A nanobody against an archaeal DUF424 family protein

The target is a DUF424 family protein from Archaea: MSKQKEMYIKEHNLDSGLMVAVCDTELVGKCFVDGELKLEITEGFYKGEEVTEREVIASLKLATIANLVGKRAIKCAVDNNFIADANVIFVDGVPHAQMVKF

The starting binder is a nanobody of 119 residues: QVQLVESGGGLVQAGGSLRLSCTASGRTSRIHQMAWFRQAPGKEREFLATVSWSSGRTYYMDSVKGRFTISRDKGKNTVYLQMDSLKPEDTAVYYCTATTLDRLSNPYWGQGTQVTVSS

The two are predicted to dock like this:
């Protein structure tokens, strides 16, 4: 596991449970367009605490929903079986997936 | 709604090359990306590469980068996987997927085509 803080995580408390937004740090503030899809990495949704991979894993274990953007965030989630590769989409080369626990 | 048919699999010797094709039919106007996966006996299904349908932009897993090339022909609704420098560990059933704008988290799957790489 990486000990470097290369991702942001922001927690959103919903009526349905904990939702976390995870993105690679360099993507915050950017917008990607690919055909009819638009992926906006807004600070309000994604820019929370700067975290390590270990911290992301811990938060994903608690979350009922997660929104993940970026190569490092997606790799972390796939390698730890929070999402499947098949659930990943690419928008202008940027990977994105949503995790939903039930 | 979308049907995918893979072809081009077969038996090839190590170091050889093979080109897979996957043709989409049905309601294809909403395809966002197409991708290739594989599953070797006794192993979990593995993502390999994807191509954006609109932009043509590609992404590859490190395990196949430099050896495999994904491409698409929008006019034929077909995605290709050119596989070079094949190794016995590439032996698997290869699956094509299509992700549509109305089903971003649950792609359509083909039935697969067998690739066997012998030493």
């Amino acid at each position: 596991m990486s000990k470097q803080k290369e991702m942001y995580i922001k927690e959103h408390n919903l009526d349905s449970g904990l939702m976390v937004a995870v993105c690679d740090t360099e993507l915050v503030g950017k917008c990607f367009v690919d055909g009819e899809l638009k992926l906006e990495i807004t600070e309000g949704f994604y820019k929370g605490e700067e975290v390590t991979e270990r911290e992301v894993i811990a938060s994903l274990k608690l979350a009922t929903i997660a929104n993940l953007v970026g190569k490092r965030a997606i790799k972390c989630a796939v390698d730890n079986n929070f999402i499947a590769d098949a659930n990943v989409i690419f928008v202008d080369g940027v990977p994105h997936a949503q995790m939903v626990k039930f | 709604q979308v049907q995918l048919v893979e072809s081009g699999g077969g038996l090839v010797q190590a170091g050889g090359s093979l080109r897979l094709s996957c043709t989409a039919s049905g309601r294809t106007s909403r395809i966002h990306q197409m991708a290739w996966f594989r599953q070797a006996p006794g192993k979990e299904r593995e993502f390999l590469a994807t191509v954006s349908w609109s932009s043509g932009r590609t992404y590859y897993m490190d395990s196949v980068k430099g050896r495999f090339t994904i491409s698409r022909d929008k006019g034929k609704n077909t995605v290709y996987l050119q596989m070079d420098s094949l190794k016995p560990e590439d032996t698997a059933v290869y699956y094509c997927t299509a992700t549509t704008l109305d089903r971003l988290s649950n792609p359509y799957w083909g039935q697969g085509t067998q690739v066997t790489v012998s030493s």

Numbering runs sequentially along each chain and follows no antibody scheme. The site consists of strands and loops, around target D34 to L37 and target D85 to G93. It offers hydrophobic side chains (target L37, I89 and F90) alongside acidic ones (target D34, E36, D85 and D92), and the nanobody meets it with all three CDRs and part of its framework.

Every structure and outcome here is computed, and none comes from an assay. Each mutant is built on and compared with the incumbent, the best design so far. Residues belong to the binder unless marked as the target's.

1. What happens to binding of the target when the binder carries S54N+S55Y? Binding probably deteriorates sharply. In CDR2, S55 hydrogen-bonds to target D34, while S54 only grazes target D34 and G35. The mutant cannot be placed reliably on the target. A tyrosine may be too long to replace serine's close hydrogen bond, though the two mutations are not tested apart.

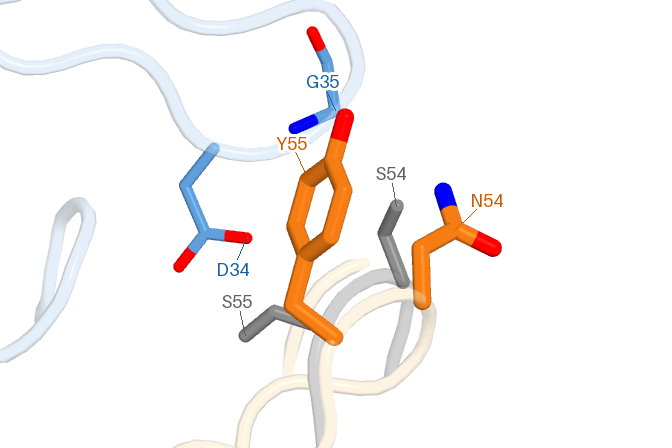
S54N+S55Y laid onto the earlier design's pose, with old side chains in gray, new ones in orange, and target D34 and G35 in blue. Each close-up shows one of several predicted models, with close polar atoms joined by dashes; the text follows the consensus of the predictions, so the two can differ.

2. How is binding affected by T50V+S55H+R57G+L101P? Very negatively, the prediction says, and no dependable complex emerges. In the incumbent, T50 rests against target F90, S55 bonds to target D34, R57 forms a salt bridge with target D92, and L101 lies against target E36 and L37. Glycine cannot keep that bridge and proline may distort CDR3, but the blame cannot be apportioned.

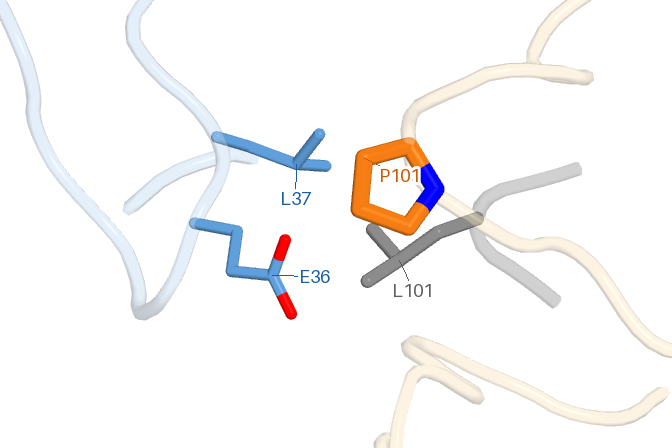
L101P beside target E36 and L37.

3. Is H32Y+S105T harmful or helpful to the complex? Neither; it is predicted to be roughly neutral, so the starting design stays. In CDR1, tyrosine does what histidine does, touching target D34 and L37 and hydrogen-bonding to the backbone of target F90. In CDR3, T105 keeps the bond to target N87, which runs through the binder's backbone. Elsewhere, F47 loses touch with target D85, and R57 loses its bond to the backbone of target D92.

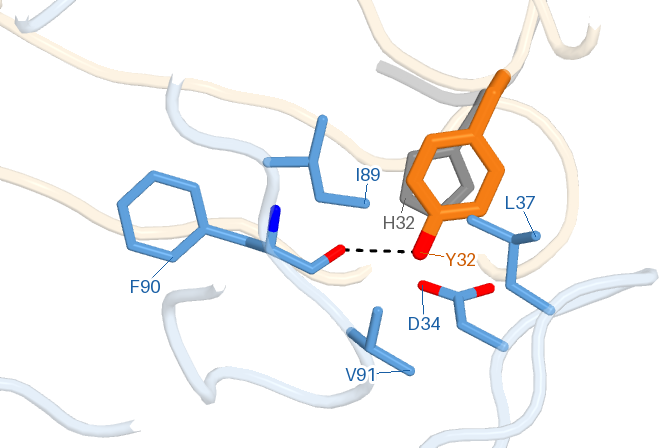
H32Y among target D34, L37, I89, F90 and V91.

4. Does T50A retain, exceed or fall short of the incumbent's binding? It is predicted to exceed it, and T50A is carried forward. This CDR2 position sits against target F90 both before and after, so the contacts do not explain the gain. Perhaps the smaller side chain leaves the ring more room, or spares it a neighbouring hydroxyl.

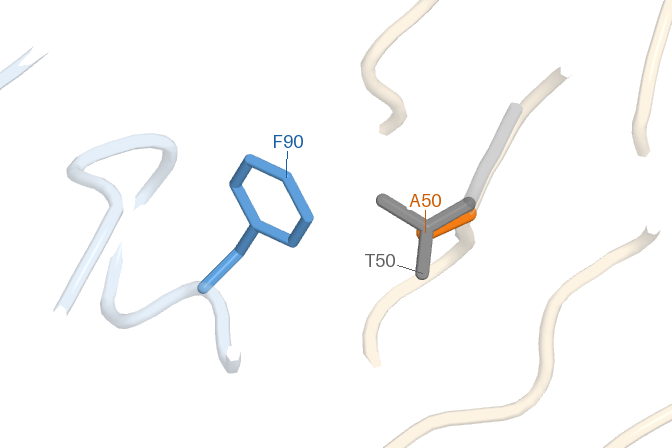
T50A next to target F90.

5. What happens to binding with Y59H+S105P? It probably improves, and this mutant becomes the incumbent. H59 in CDR2 keeps tyrosine's contact with target F90 and adds target G93. Position 105 trades its backbone hydrogen bond to target N87 for packing against that residue, while Q33 lets go of target I89 and L104 of target L37. Proline may usefully stiffen CDR3, but either mutation could account for the gain.

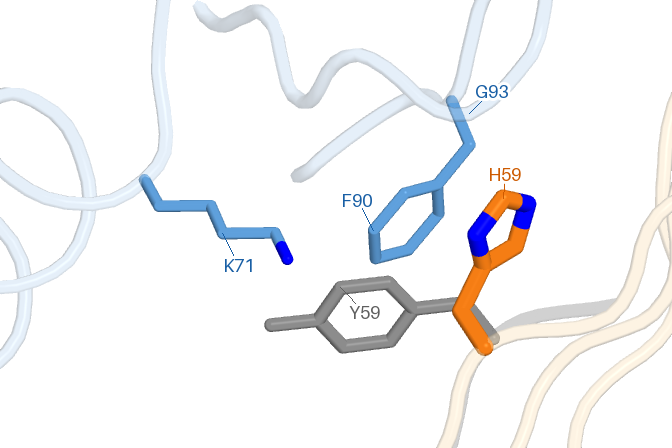
Y59H with target K71, F90 and G93.

6. How does R57T+P105L affect binding? Negatively, by a large predicted margin. R57's salt bridge to target D92 disappears, leaving a threonine that merely brushes target G93, and H59 loses its contact with that glycine. L105 restores the backbone bond to target N87 and reaches target Q98, and the Q33 and L104 contacts just lost return. Since these gains do not rescue the mutant, the missing charge pair is the likelier cause.

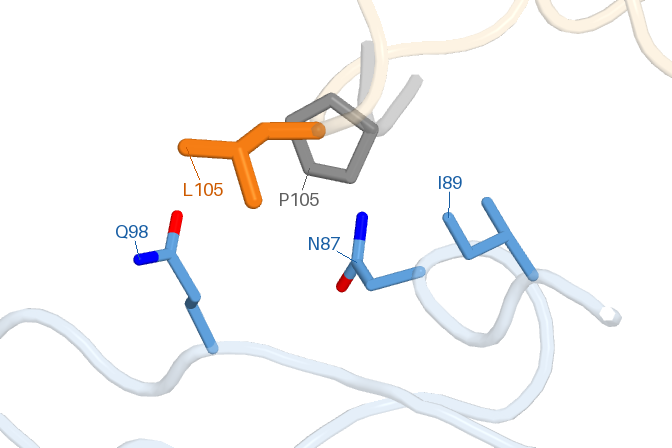
P105L with target N87, I89 and Q98.

7. Is H32Y+N106T harmful or helpful? Harmful, according to the prediction. Y32 keeps histidine's contacts and also leans on target F90. In CDR3, however, N106's hydrogen bond to target N87 dwindles to a faint touch, and L104 shifts from target I89 to target L37. H32Y has already appeared in a neutral mutant, so suspicion falls on threonine, which may be too short to make the bond.

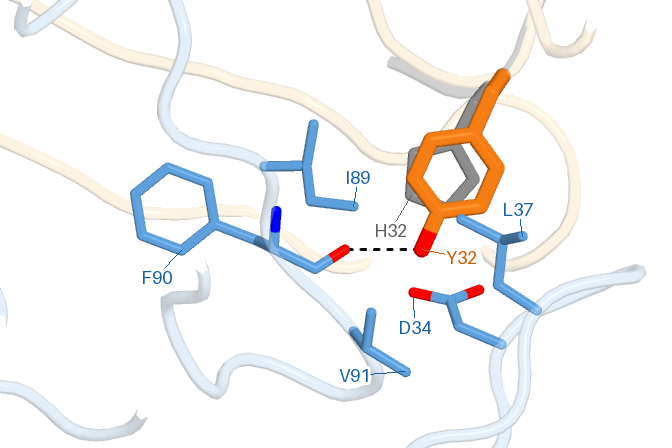
H32Y surrounded by target D34, L37, I89, F90 and V91.

8. Does R57T+L104F+N106L+P107Y match the incumbent's binding, exceed it or fall short? It is expected to fall far short, with no trustworthy placement on the target. The mutations remove the side chains that form the salt bridge to target D92 and the hydrogen bond to target N87. They also put aromatic rings where L104 meets target I89 and P107 meets target A86. Lost polar pairing and crowding are both plausible.

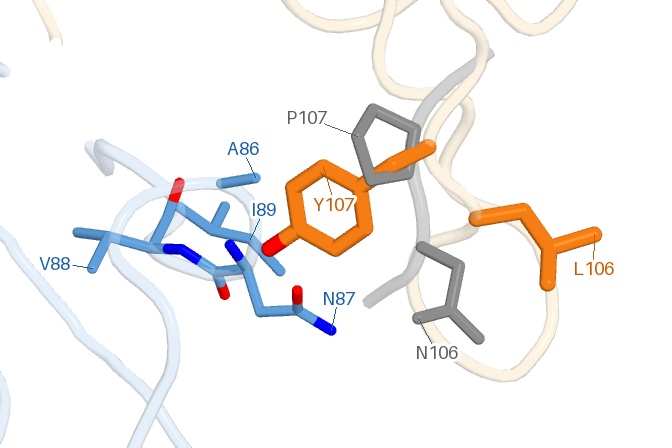
N106L+P107Y overlaid on the earlier design's pose, near target A86, N87, V88 and I89.

9. What happens when the binder carries H32Y+H59Y+T99Y+N106D? Binding probably improves, and all four mutations pass into the new incumbent. In CDR3, T99 scarcely reaches target I89, whereas Y99 lies against target A86 and hydrogen-bonds to its backbone. Y32 and D106 preserve their predecessors' contacts, and the restored Y59 keeps target F90 while giving up target G93. Elsewhere, R57 adds contacts with target G93 and the backbone of target D92, L104 regains target L37, and Q33 loses its bond to target V88. Y99's longer reach is an attractive explanation, but no mutant isolates it.

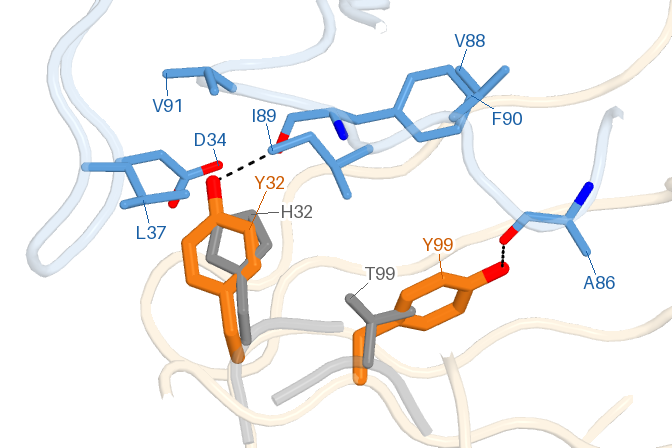
H32Y+T99Y with target D34, L37, A86 and V88 through V91.

10. How is binding affected by R30Q+P107V? Negatively, and the predicted loss is large. R30 in CDR1 forms a salt bridge with target E36, while neutral glutamine finds no lasting partner. V107 sits more closely against target A86 and N87 than proline now does, but F47 loses its hold on target D85 and R57 its bond to the backbone of target D92. The cost may come from the lost charge, from valine displacing its neighbours, or from both.

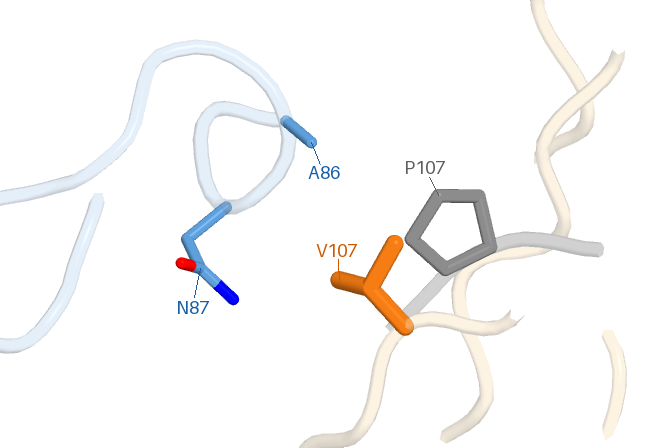
P107V beside target A86 and N87.

11. Does P105A+D106E harm or help the complex? It is predicted to harm it. Both positions keep their contacts with target N87, so the local picture offers no explanation. Farther off, Y32 gains target I89 but loses target D34 and its bond to target F90, and L104 leaves target L37. A more flexible loop or a longer acid may alter how the whole binder sits.

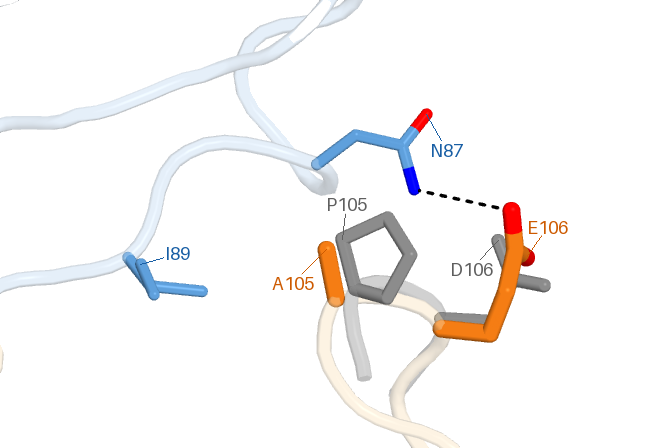
P105A+D106E near target N87 and I89.

12. Does A50L+Y59G+L101S+L104I retain, exceed or fall short of the incumbent's binding? It falls far short in the prediction, which settles on no clear arrangement. A50 and Y59 both touch target F90, and the mutations enlarge one while removing the other's side chain. L101 and L104 both cover target L37, and one becomes small and polar while the other branches differently. Both hydrophobic patches are plausibly disrupted.

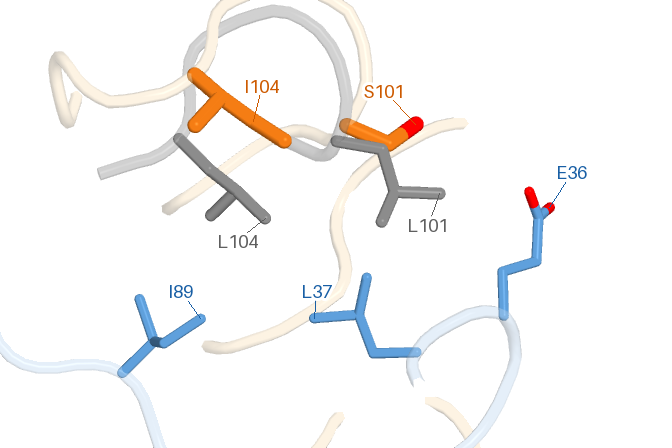
L101S+L104I laid onto the earlier design's pose, with target E36, L37 and I89.

13. What becomes of binding with Y59L+L101F? It probably deteriorates severely, and the mutant has no convincing docked position. Y59's ring against target F90 gives way to a branched chain, while L101, against target E36 and L37, becomes a bulkier ring. Both replacements are hydrophobic, which suggests that hydrophobicity alone is insufficient at one or both positions.

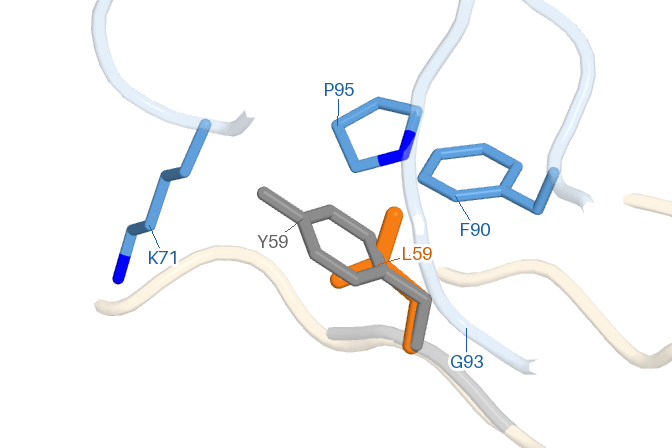
Y59L with target K71, F90, G93 and P95.

14. How does binding respond to L104K+D106N? Very negatively, as modelled. Lysine keeps leucine's contact with target I89 but loses target L37, and Y32 again trades target D34 and its bond to target F90 for target I89. N106 still bonds to target N87, as it does in earlier incumbents, so a charge placed beside hydrophobic residues is the stronger suspect.

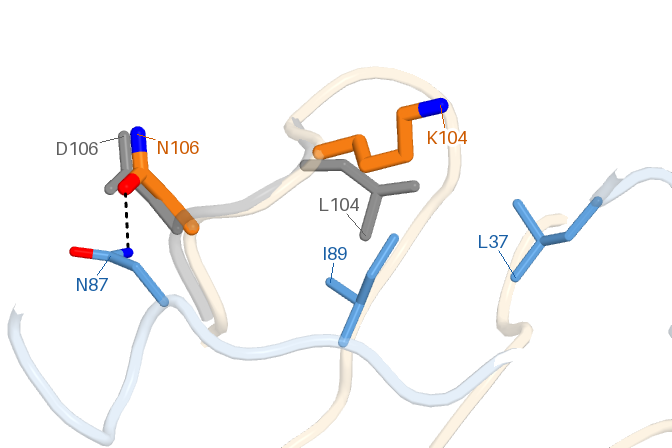
L104K+D106N with target L37, N87 and I89.

15. Is S52R+P105S harmful or helpful to the complex? It is predicted to be very harmful, leaving the binder's position uncertain. S52 in CDR2 hydrogen-bonds to target D34, and P105 both touches and bonds to target N87. Serine at 105 is compatible with the starting complex, which points toward R52. Its charge suits an aspartate, but its length may not fit a space occupied by serine.

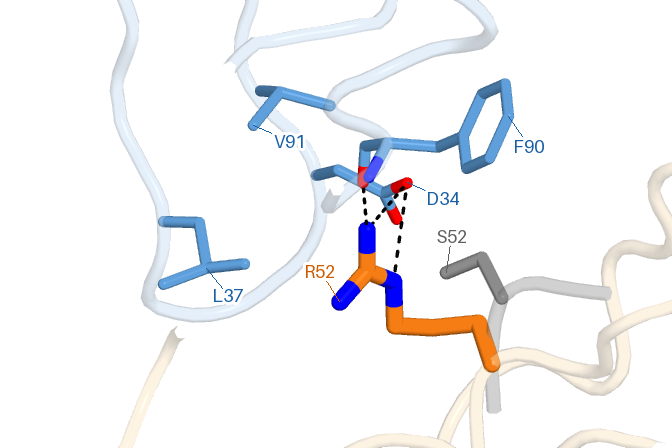
S52R among target D34, L37, F90 and V91.

16. Does Y32K keep, surpass or fall short of the incumbent's binding? It is predicted to fall far short. Lysine gives up the contacts with target D34 and L37 and the bond to the backbone of target F90. It pairs with target E36 instead, but R30 loses its own bridge to that residue. Despite new contacts from Y59 and Y99, the mutant apparently sacrifices a well-placed ring just to relocate a salt bridge.

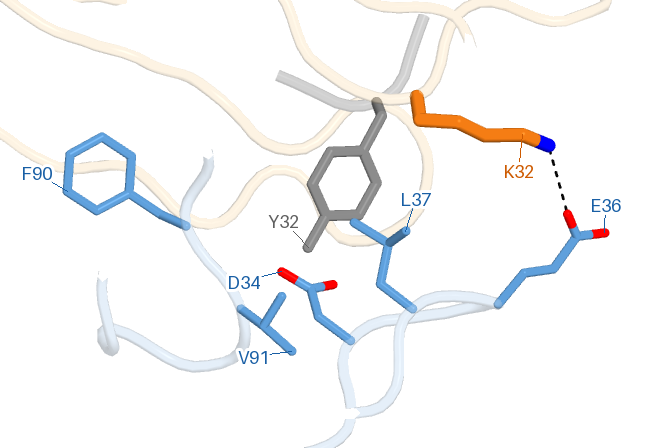
Y32K with target D34, E36, L37, F90 and V91.

17. What happens to binding when the binder carries P107W? It probably deteriorates greatly, and no reliable complex is found. P107 only skims target A86 and N87, but light contact need not mean spare room. Tryptophan may collide with this target loop, or losing proline may reshape CDR3.

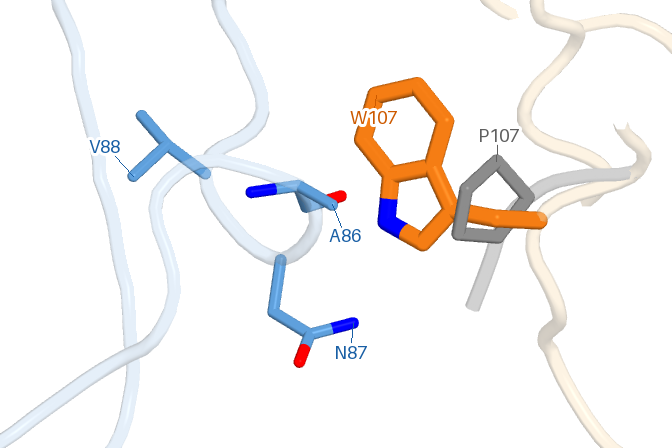
P107W overlaid on the earlier design's pose, beside target A86, N87 and V88.

The best design overall is mutant 9, which differs from the start by H32Y+T50A+T99Y+S105P+N106D: QVQLVESGGGLVQAGGSLRLSCTASGRTSRIYQMAWFRQAPGKEREFLAAVSWSSGRTYYMDSVKGRFTISRDKGKNTVYLQMDSLKPEDTAVYYCTAYTLDRLPDPYWGQGTQVTVSS

It is predicted to bind far better than the starting nanobody, with a confidently modelled interface.

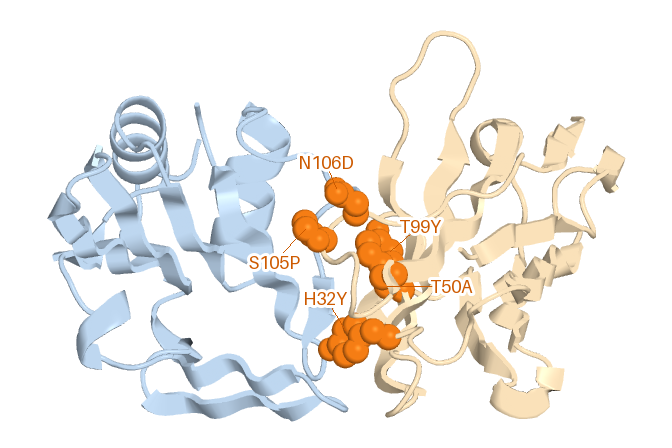
The whole final complex, with the target in pale blue, the binder in pale orange and the side chains that differ from the start as orange spheres.

So what does this target want from a binder? The predictions favor close-fitting cover for its hydrophobic strand residues: a small alanine at 50 and an aromatic ring at 59 against target F90, and leucines at 101 and 104 over target L37, with L104 also reaching target I89. At 32 they favor a ring able to hydrogen-bond, tyrosine or histidine, which joins Q33 in holding the backbone of target F90.

Around that core, they favor arginines at 30 and 57 for target E36 and D92, and serines at 52 and 55 for target D34. The target loop at A86 and N87 is best met by Y99, P105 and a short hydrogen-bonding aspartate or asparagine at 106. The framework contributes too: F37, F47 and W109 cover target D85 and A86, while R45 and D62 pair with target D85 and K71.

The predictions argue most directly against lysine at 32 and tryptophan at 107. Less certainly, because those mutations come in groups, they disfavor bulk at 50, 52 or 55, a positive charge at 104, and removal of the arginine at either 30 or 57.